# Single replacements in a nanobody designed against a nucleotidyl transferase domain protein

The target was the polymerase nucleotidyl transferase domain-containing protein of Chitinophaga eiseniae.

Target sequence: MDLETIIQELKIVESNLVSIKPSIECYLFGSILTNPQLANDIDVLILYEDNRLLDIVKHEFNLLSTYYPIHLSCFTFSEQRELNFVKGQKALKIFSL

Starting nanobody, numbered sequentially rather than by an antibody scheme: QVQLQESGGGLVQPGGSLRLSCIASGRTSSIFIVGWFRQVPGKERTFVSGILWDGGSPYYVNSVKGRFTISRDRAKNTVYLQMNSLKPEDTAVYYCAAFLRNSSERYWGQGTQVTVSS

Here is the predicted structure of the unmutated complex.
């Protein structure tokens, strides 16, 4: 898969979410970063604060999943601090809203 | 729901080795990460190592890098923590935990005691 194309698609998701200000961060991790040509999945992490807006965020990624093999995972910011996942996985931040 | 069962703890001398196991059952397809945590009496539980359930990508806290290795066997729904070059400061109750992909639910094992003493 082409990493630049995937980043552009994620920026479109950002634009669709900007008006609701869901207080999230979006990251890529896994094989799409380290070996994109051989990646079968696009691993996306969402960090969130407010669970009430998370369903709207998930809906946007479900729409993207009809075209791309998105594997979406969601943690609170507190869970990220506990797991140290972003640093541990060398995740790439794509956007923050 | 997910159930977790740890085993493999015990008493070992400094410089020794132990292998911990964590067997997962139930809705294991929902698991995103299995992590090992440890707790010393009177202190908070702290992260040790984690592994992605599907991708198998391991990561570690700095104090155990090079000494501990986390791995998984998907056929057995089991995560291992190989602990080498053990030090007295590694003495703790070790817990495995499962974090789900699209939920704030998390599941903990019962814990297994590791004691490193001469």

All structures and binding outcomes were computed predictions, not measurements.

(1) The replacement S57A was made in CDR2 of the binder, where Ser57 hydrogen-bonded to target Gln89 through both its backbone and its side chain. The variant was predicted to be tolerated, with no gain, and was not carried forward. Ala57 kept only the backbone bond, and binder Leu52 lost its packing against target Phe29 and Gln89. The serine hydroxyl therefore appeared dispensable.

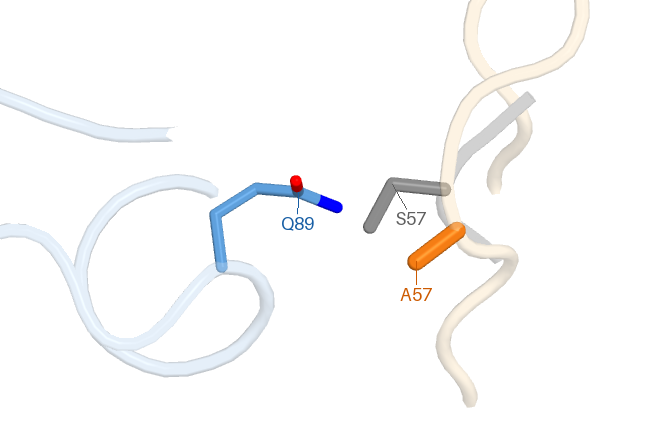
S57A beside target Gln89, with the old side chain in gray, the new one in orange and the target residue in blue. In every panel, a dashed line is a polar contact in that particular model; the discussion ignores those that don't recur across predictions.

(2) T28I altered a CDR1 threonine that made no lasting contact with the target. It was predicted to be tolerated, and the parent sequence stayed as it was. Ile28 did not engage the target either, so its added hydrophobic surface probably had nothing to pack against.

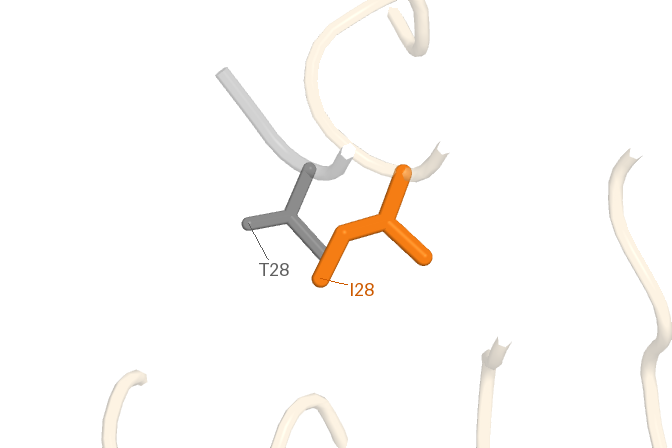
T28I, with no target residue near enough to be drawn.

(3) In CDR3, N102T replaced an asparagine whose backbone hydrogen-bonded to Lys58, on a target helix. This change was predicted to be advantageous and entered the parent sequence. Thr102 kept the backbone bond, while binder Arg106 stopped packing against target Glu79. The contacts did not explain the gain, although a β-branched side chain may have steadied the loop.

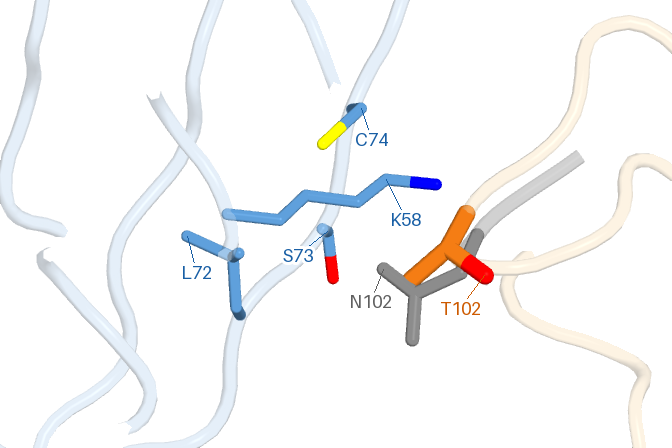
N102T with target Lys58, Leu72, Ser73 and Cys74.

(4) I33A shortened a CDR1 side chain that lay against target Phe75, Leu83 and Phe85. The prediction was severely damaging, and the variant was discarded. The nanobody could no longer be placed reliably on the target, probably because a methyl group was too small to cover this hydrophobic patch.

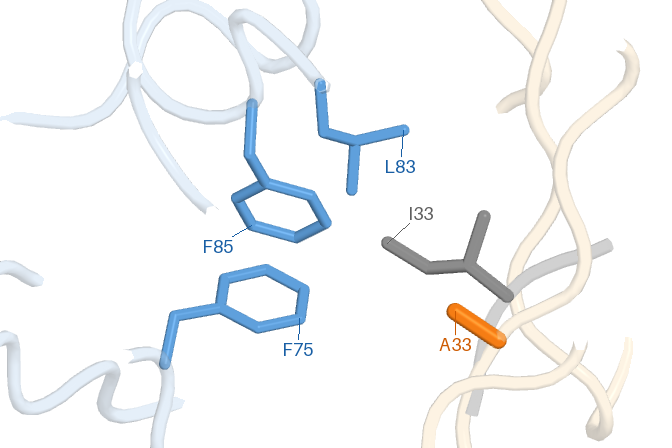
I33A with target Phe75, Leu83 and Phe85.

(5) F99K put a lysine in place of Phe99, a CDR3 residue that rested on target Leu83. It too was predicted to be severely damaging and was dropped. No dependable binding arrangement emerged. A flexible, charged chain was presumably a poor substitute for an aromatic ring on a nonpolar surface, where the charge would be partly cut off from water.

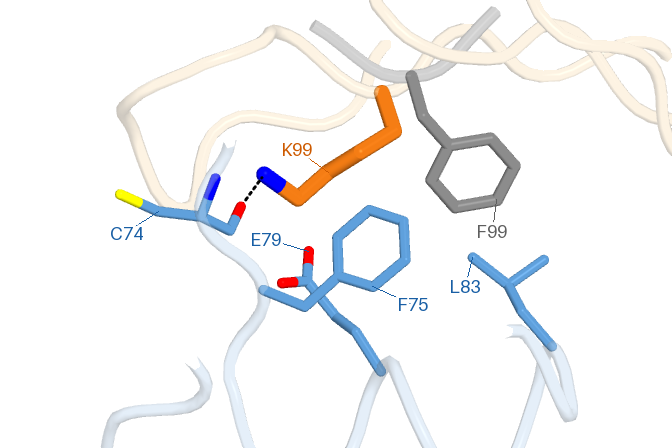
F99K with target Cys74, Phe75, Glu79 and Leu83.

(6) L52V trimmed Leu52 in CDR2, which in this parent sequence contacted target Phe85. Predicted to be tolerated but no better, the replacement was not kept. Val52 still reached Phe85, suggesting that a smaller aliphatic side chain was enough to maintain that contact.

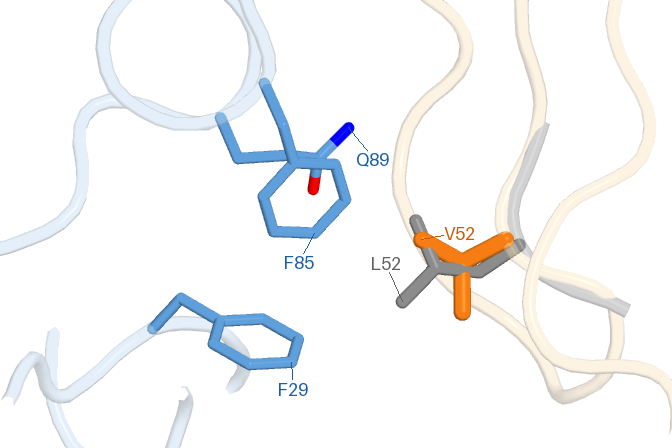
L52V with target Phe29, Phe85 and Gln89.

(7) Arg106 in CDR3, which formed salt bridges with Glu79 and Glu82 on a target helix, became isoleucine in R106I. The effect was predicted to be highly damaging, and arginine was retained. The variant had no convincing position on the target. Isoleucine cannot pair with a carboxylate, so the lost charge attraction was the likely cause.

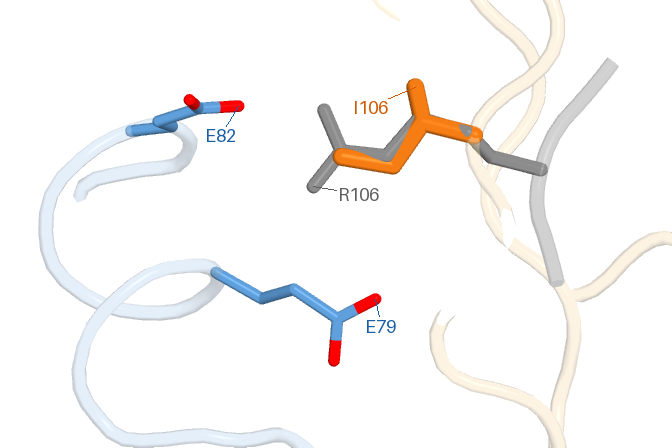
R106I with target Glu79 and Glu82.

(8) I33P introduced proline at the CDR1 position that contacted target Phe75, Leu83 and Phe85. This variant was predicted to be severely damaging and was set aside. No well-defined complex formed in the model. Like alanine, proline probably covered too little of the patch, and its ring and missing amide hydrogen may also have distorted the binder's backbone.

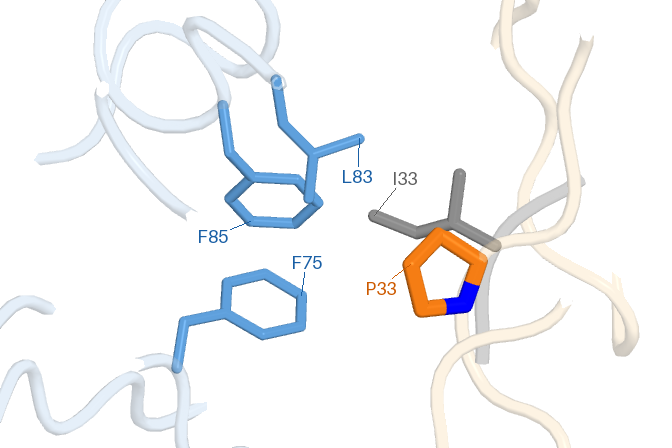
I33P with target Phe75, Leu83 and Phe85.

(9) S104A removed the hydroxyl from a CDR3 serine that only grazed target Tyr48 and Glu79. It was predicted to be tolerated, leaving the parent sequence unchanged. Ala104 made no persistent contact, and binder Arg106 lost its salt bridge to Glu79. Neither the hydroxyl nor that particular bridge seemed to contribute much.

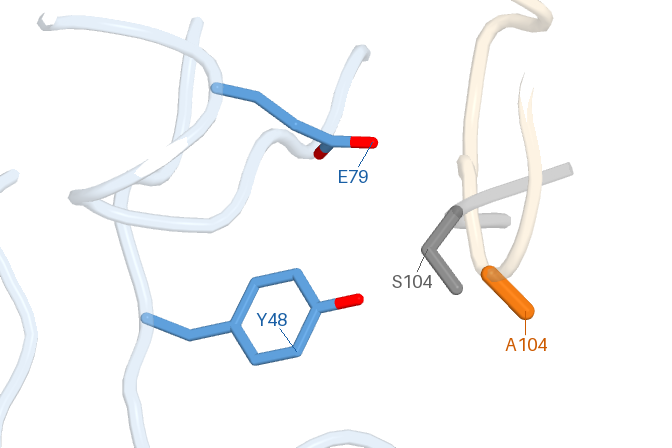
S104A with target Tyr48 and Glu79.

(10) F32W enlarged the CDR1 ring that sat among target Phe29, Ser73, Phe75 and Phe85. A severely damaging effect was predicted, and Phe32 stayed. With tryptophan, the nanobody's placement became uncertain. The side chain was still aromatic, so the likeliest explanation was that the bulkier indole did not fit the space.

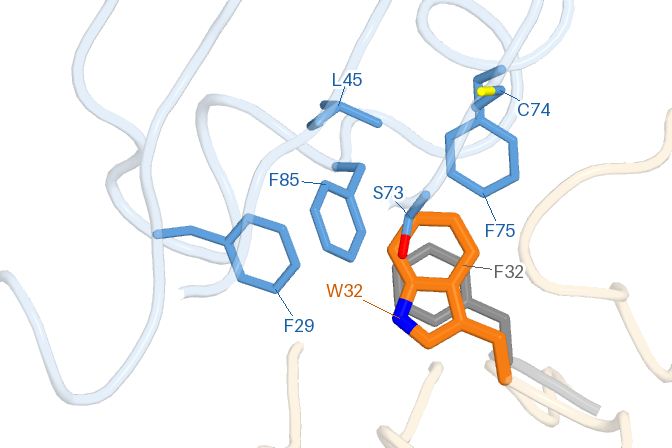
F32W with target Phe29, Leu45, Ser73, Cys74, Phe75 and Phe85.

(11) G55S added a small polar side chain at a CDR2 glycine that had no stable contact with the target. The variant was predicted to be advantageous and became the parent sequence, now carrying G55S and N102T. Ser55 had no stable contact either, so the interface offered no direct explanation. Serine allows fewer backbone conformations than glycine and may have stiffened the loop.

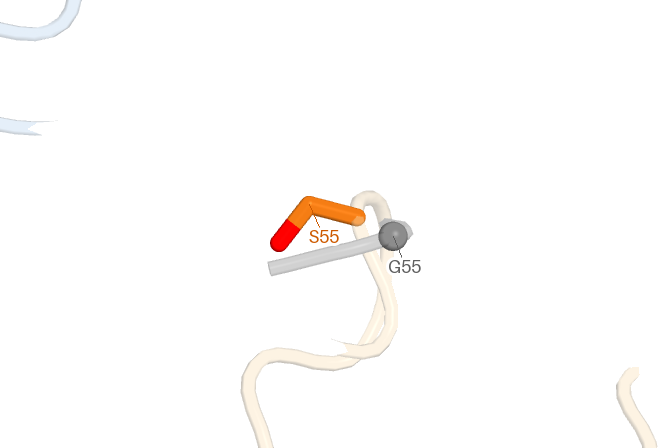
G55S, with no target residue within drawing range.

(12) L52I exchanged the CDR2 leucine, which now touched target Phe29, Phe85 and Gln89, for its isomer. Predicted to be advantageous, it was added to the parent sequence. Ile52 met the same residues, while Phe37 in the binder's framework lost contact with target Glu82. Isoleucine may simply have fitted the surface more closely. Branching at the β-carbon seemed insufficient by itself, since the shorter valine had brought no gain in an earlier parent sequence.

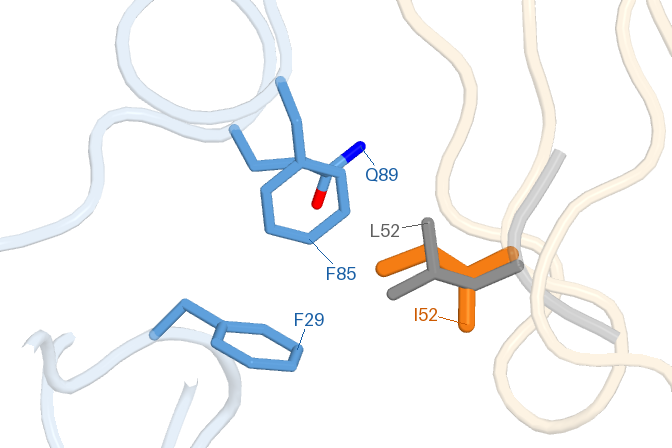
L52I with target Phe29, Phe85 and Gln89.

(13) I33V took one carbon from Ile33, which still lay against target Phe75, Leu83 and Phe85. The replacement was predicted to be advantageous and was carried forward. Val33 preserved all of these contacts. Together with the alanine and proline variants, this suggested that the position needed a branched hydrophobic side chain and accommodated valine more comfortably than isoleucine.

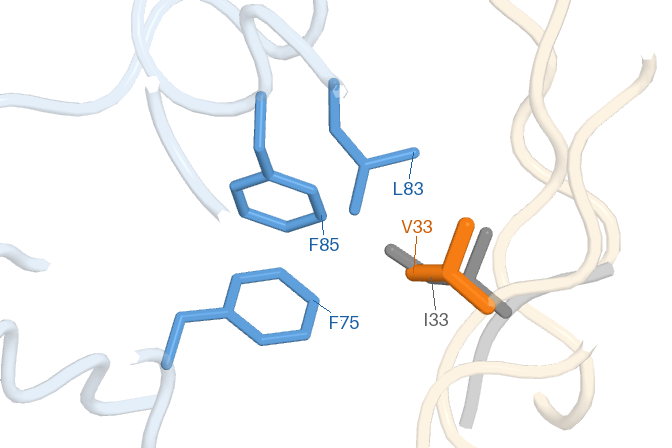
I33V with target Phe75, Leu83 and Phe85.

(14) R106D reversed the charge of binder Arg106, whose salt bridge in this parent sequence was with target Glu82. It was predicted to be highly damaging and was rejected. As with isoleucine, no reliable complex was obtained. Both replacements removed the positive charge, and aspartate would also be expected to repel the glutamates on the facing helix.

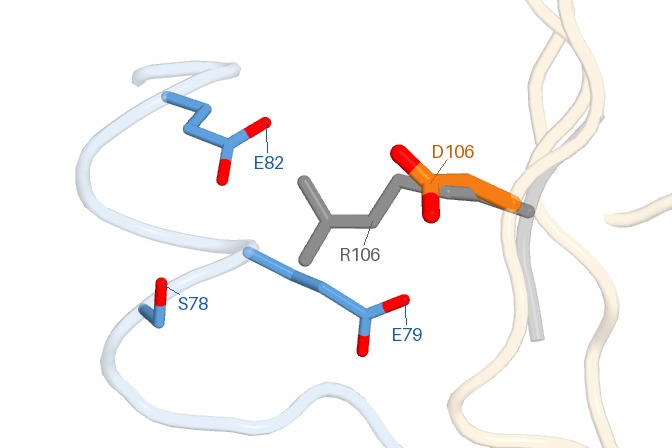
R106D laid onto the pose of the earlier design, with target Ser78, Glu79 and Glu82.

(15) S104F placed an aromatic ring at binder Ser104, which lightly brushed target Tyr48, Thr76 and Glu79. The outcome was predicted to be damaging, so serine remained. Phe104 packed against target Asn51 instead, but the new contact brought no net benefit. The large ring may have crowded this edge of the interface or disturbed CDR3.

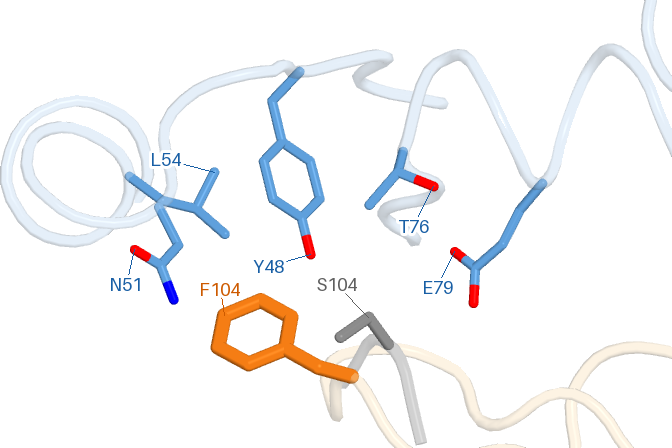
S104F with target Tyr48, Asn51, Leu54, Thr76 and Glu79.

(16) F99L substituted leucine for the CDR3 phenylalanine, by now in contact with target Phe75, Glu79 and Leu83. This was predicted to be severely damaging and was not adopted. Leu99 still met Phe75 and Leu83 but not Glu79. Binder Tyr59 lost its hydrogen bond to the Leu83 backbone, and binder Phe37 regained contact with target Glu82, hinting at a shifted interface. Since leucine and lysine both fared badly, the ring's size and flat shape probably mattered as well as its hydrophobicity.

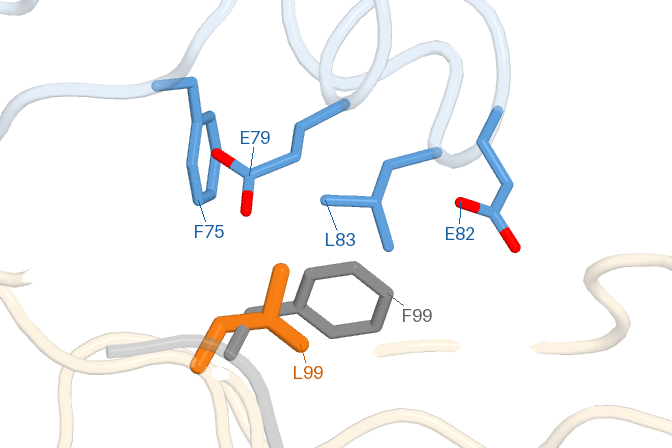
F99L with target Phe75, Glu79, Glu82 and Leu83.

(17) F32E brought a carboxylate to the CDR1 site bordered by target Phe29, Ser73, Phe75 and Phe85. The variant was predicted to be damaging, and the parent sequence was kept. Glu32 hydrogen-bonded to Ser73 and packed against it and Phe75, but no longer reached Phe29 or Phe85. Binder Arg101 also lost contact with target Leu72. The new polar bond apparently did not repay the lost aromatic packing.

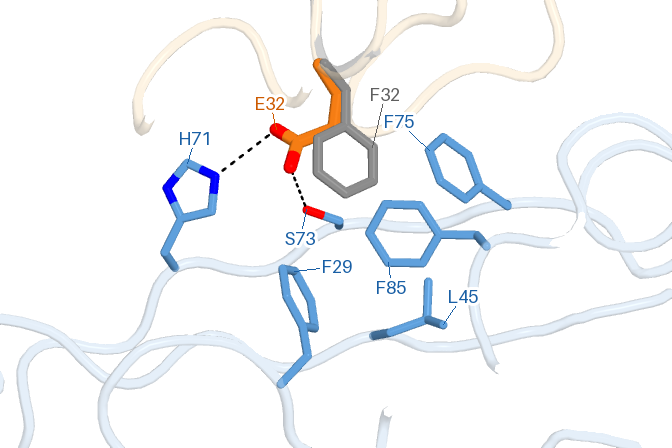
F32E with target Phe29, Leu45, His71, Ser73, Phe75 and Phe85.

(18) S104A was tried again in the updated parent sequence, where Ser104 made glancing contact with target Tyr48, Thr76 and Glu79. Once more it was predicted to be tolerated without benefit and was not retained. Ala104 skimmed the same residues, consistent with a peripheral position where small size mattered more than the hydroxyl.

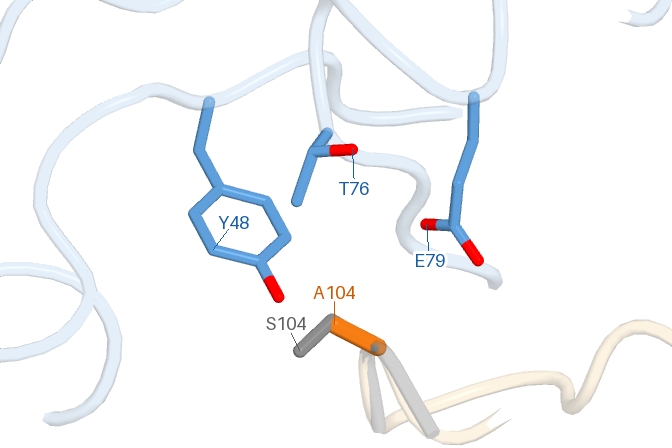
S104A with target Tyr48, Thr76 and Glu79.

The best design combined I33V, L52I, G55S and N102T. It was predicted to be far better than the starting nanobody, and its interface was modelled with confidence.

Final sequence: QVQLQESGGGLVQPGGSLRLSCIASGRTSSIFVVGWFRQVPGKERTFVSGIIWDSGSPYYVNSVKGRFTISRDRAKNTVYLQMNSLKPEDTAVYYCAAFLRTSSERYWGQGTQVTVSS

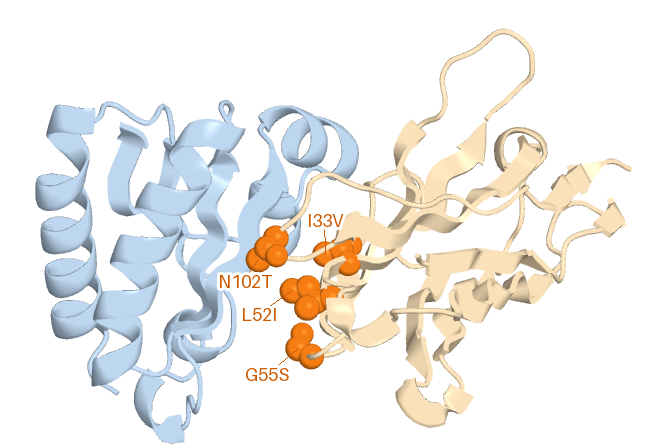
The whole final complex, with the target in pale blue, the binder in pale orange and the side chains that differ from the start as orange spheres.

Overall, the predictions favored a binder that closely covered the hydrophobic surface formed by target Phe29, Phe75, Leu83 and Phe85. Among the residues tried, this meant phenylalanine at binder positions 32 and 99, valine at 33 and isoleucine at 52. They also favored a positive side chain at 106, where arginine paired with target Glu82. Ser55 and Thr102 were preferred without making new contacts of their own, possibly through loop shape.

Other contacts in the final model were never tested by replacement. Binder Phe37 and Phe47 rested on target Leu83, and binder Tyr59 hydrogen-bonded to its backbone while packing against target Phe85, Gly88 and Gln89. Binder Arg101 lay along the target strand from His71 to Cys74, with a hydrogen bond to His71 and a backbone pairing with Cys74.

The predictions disfavored tryptophan or glutamate at binder position 32, alanine or proline at 33, lysine or leucine at 99, a bulky ring at 104 and loss of the positive charge at 106. They left room for isoleucine at 28 and alanine at 57 or 104. On the hydrophobic surface, similar chemistry was not enough: the predictions favored side chains that also matched it in size and shape.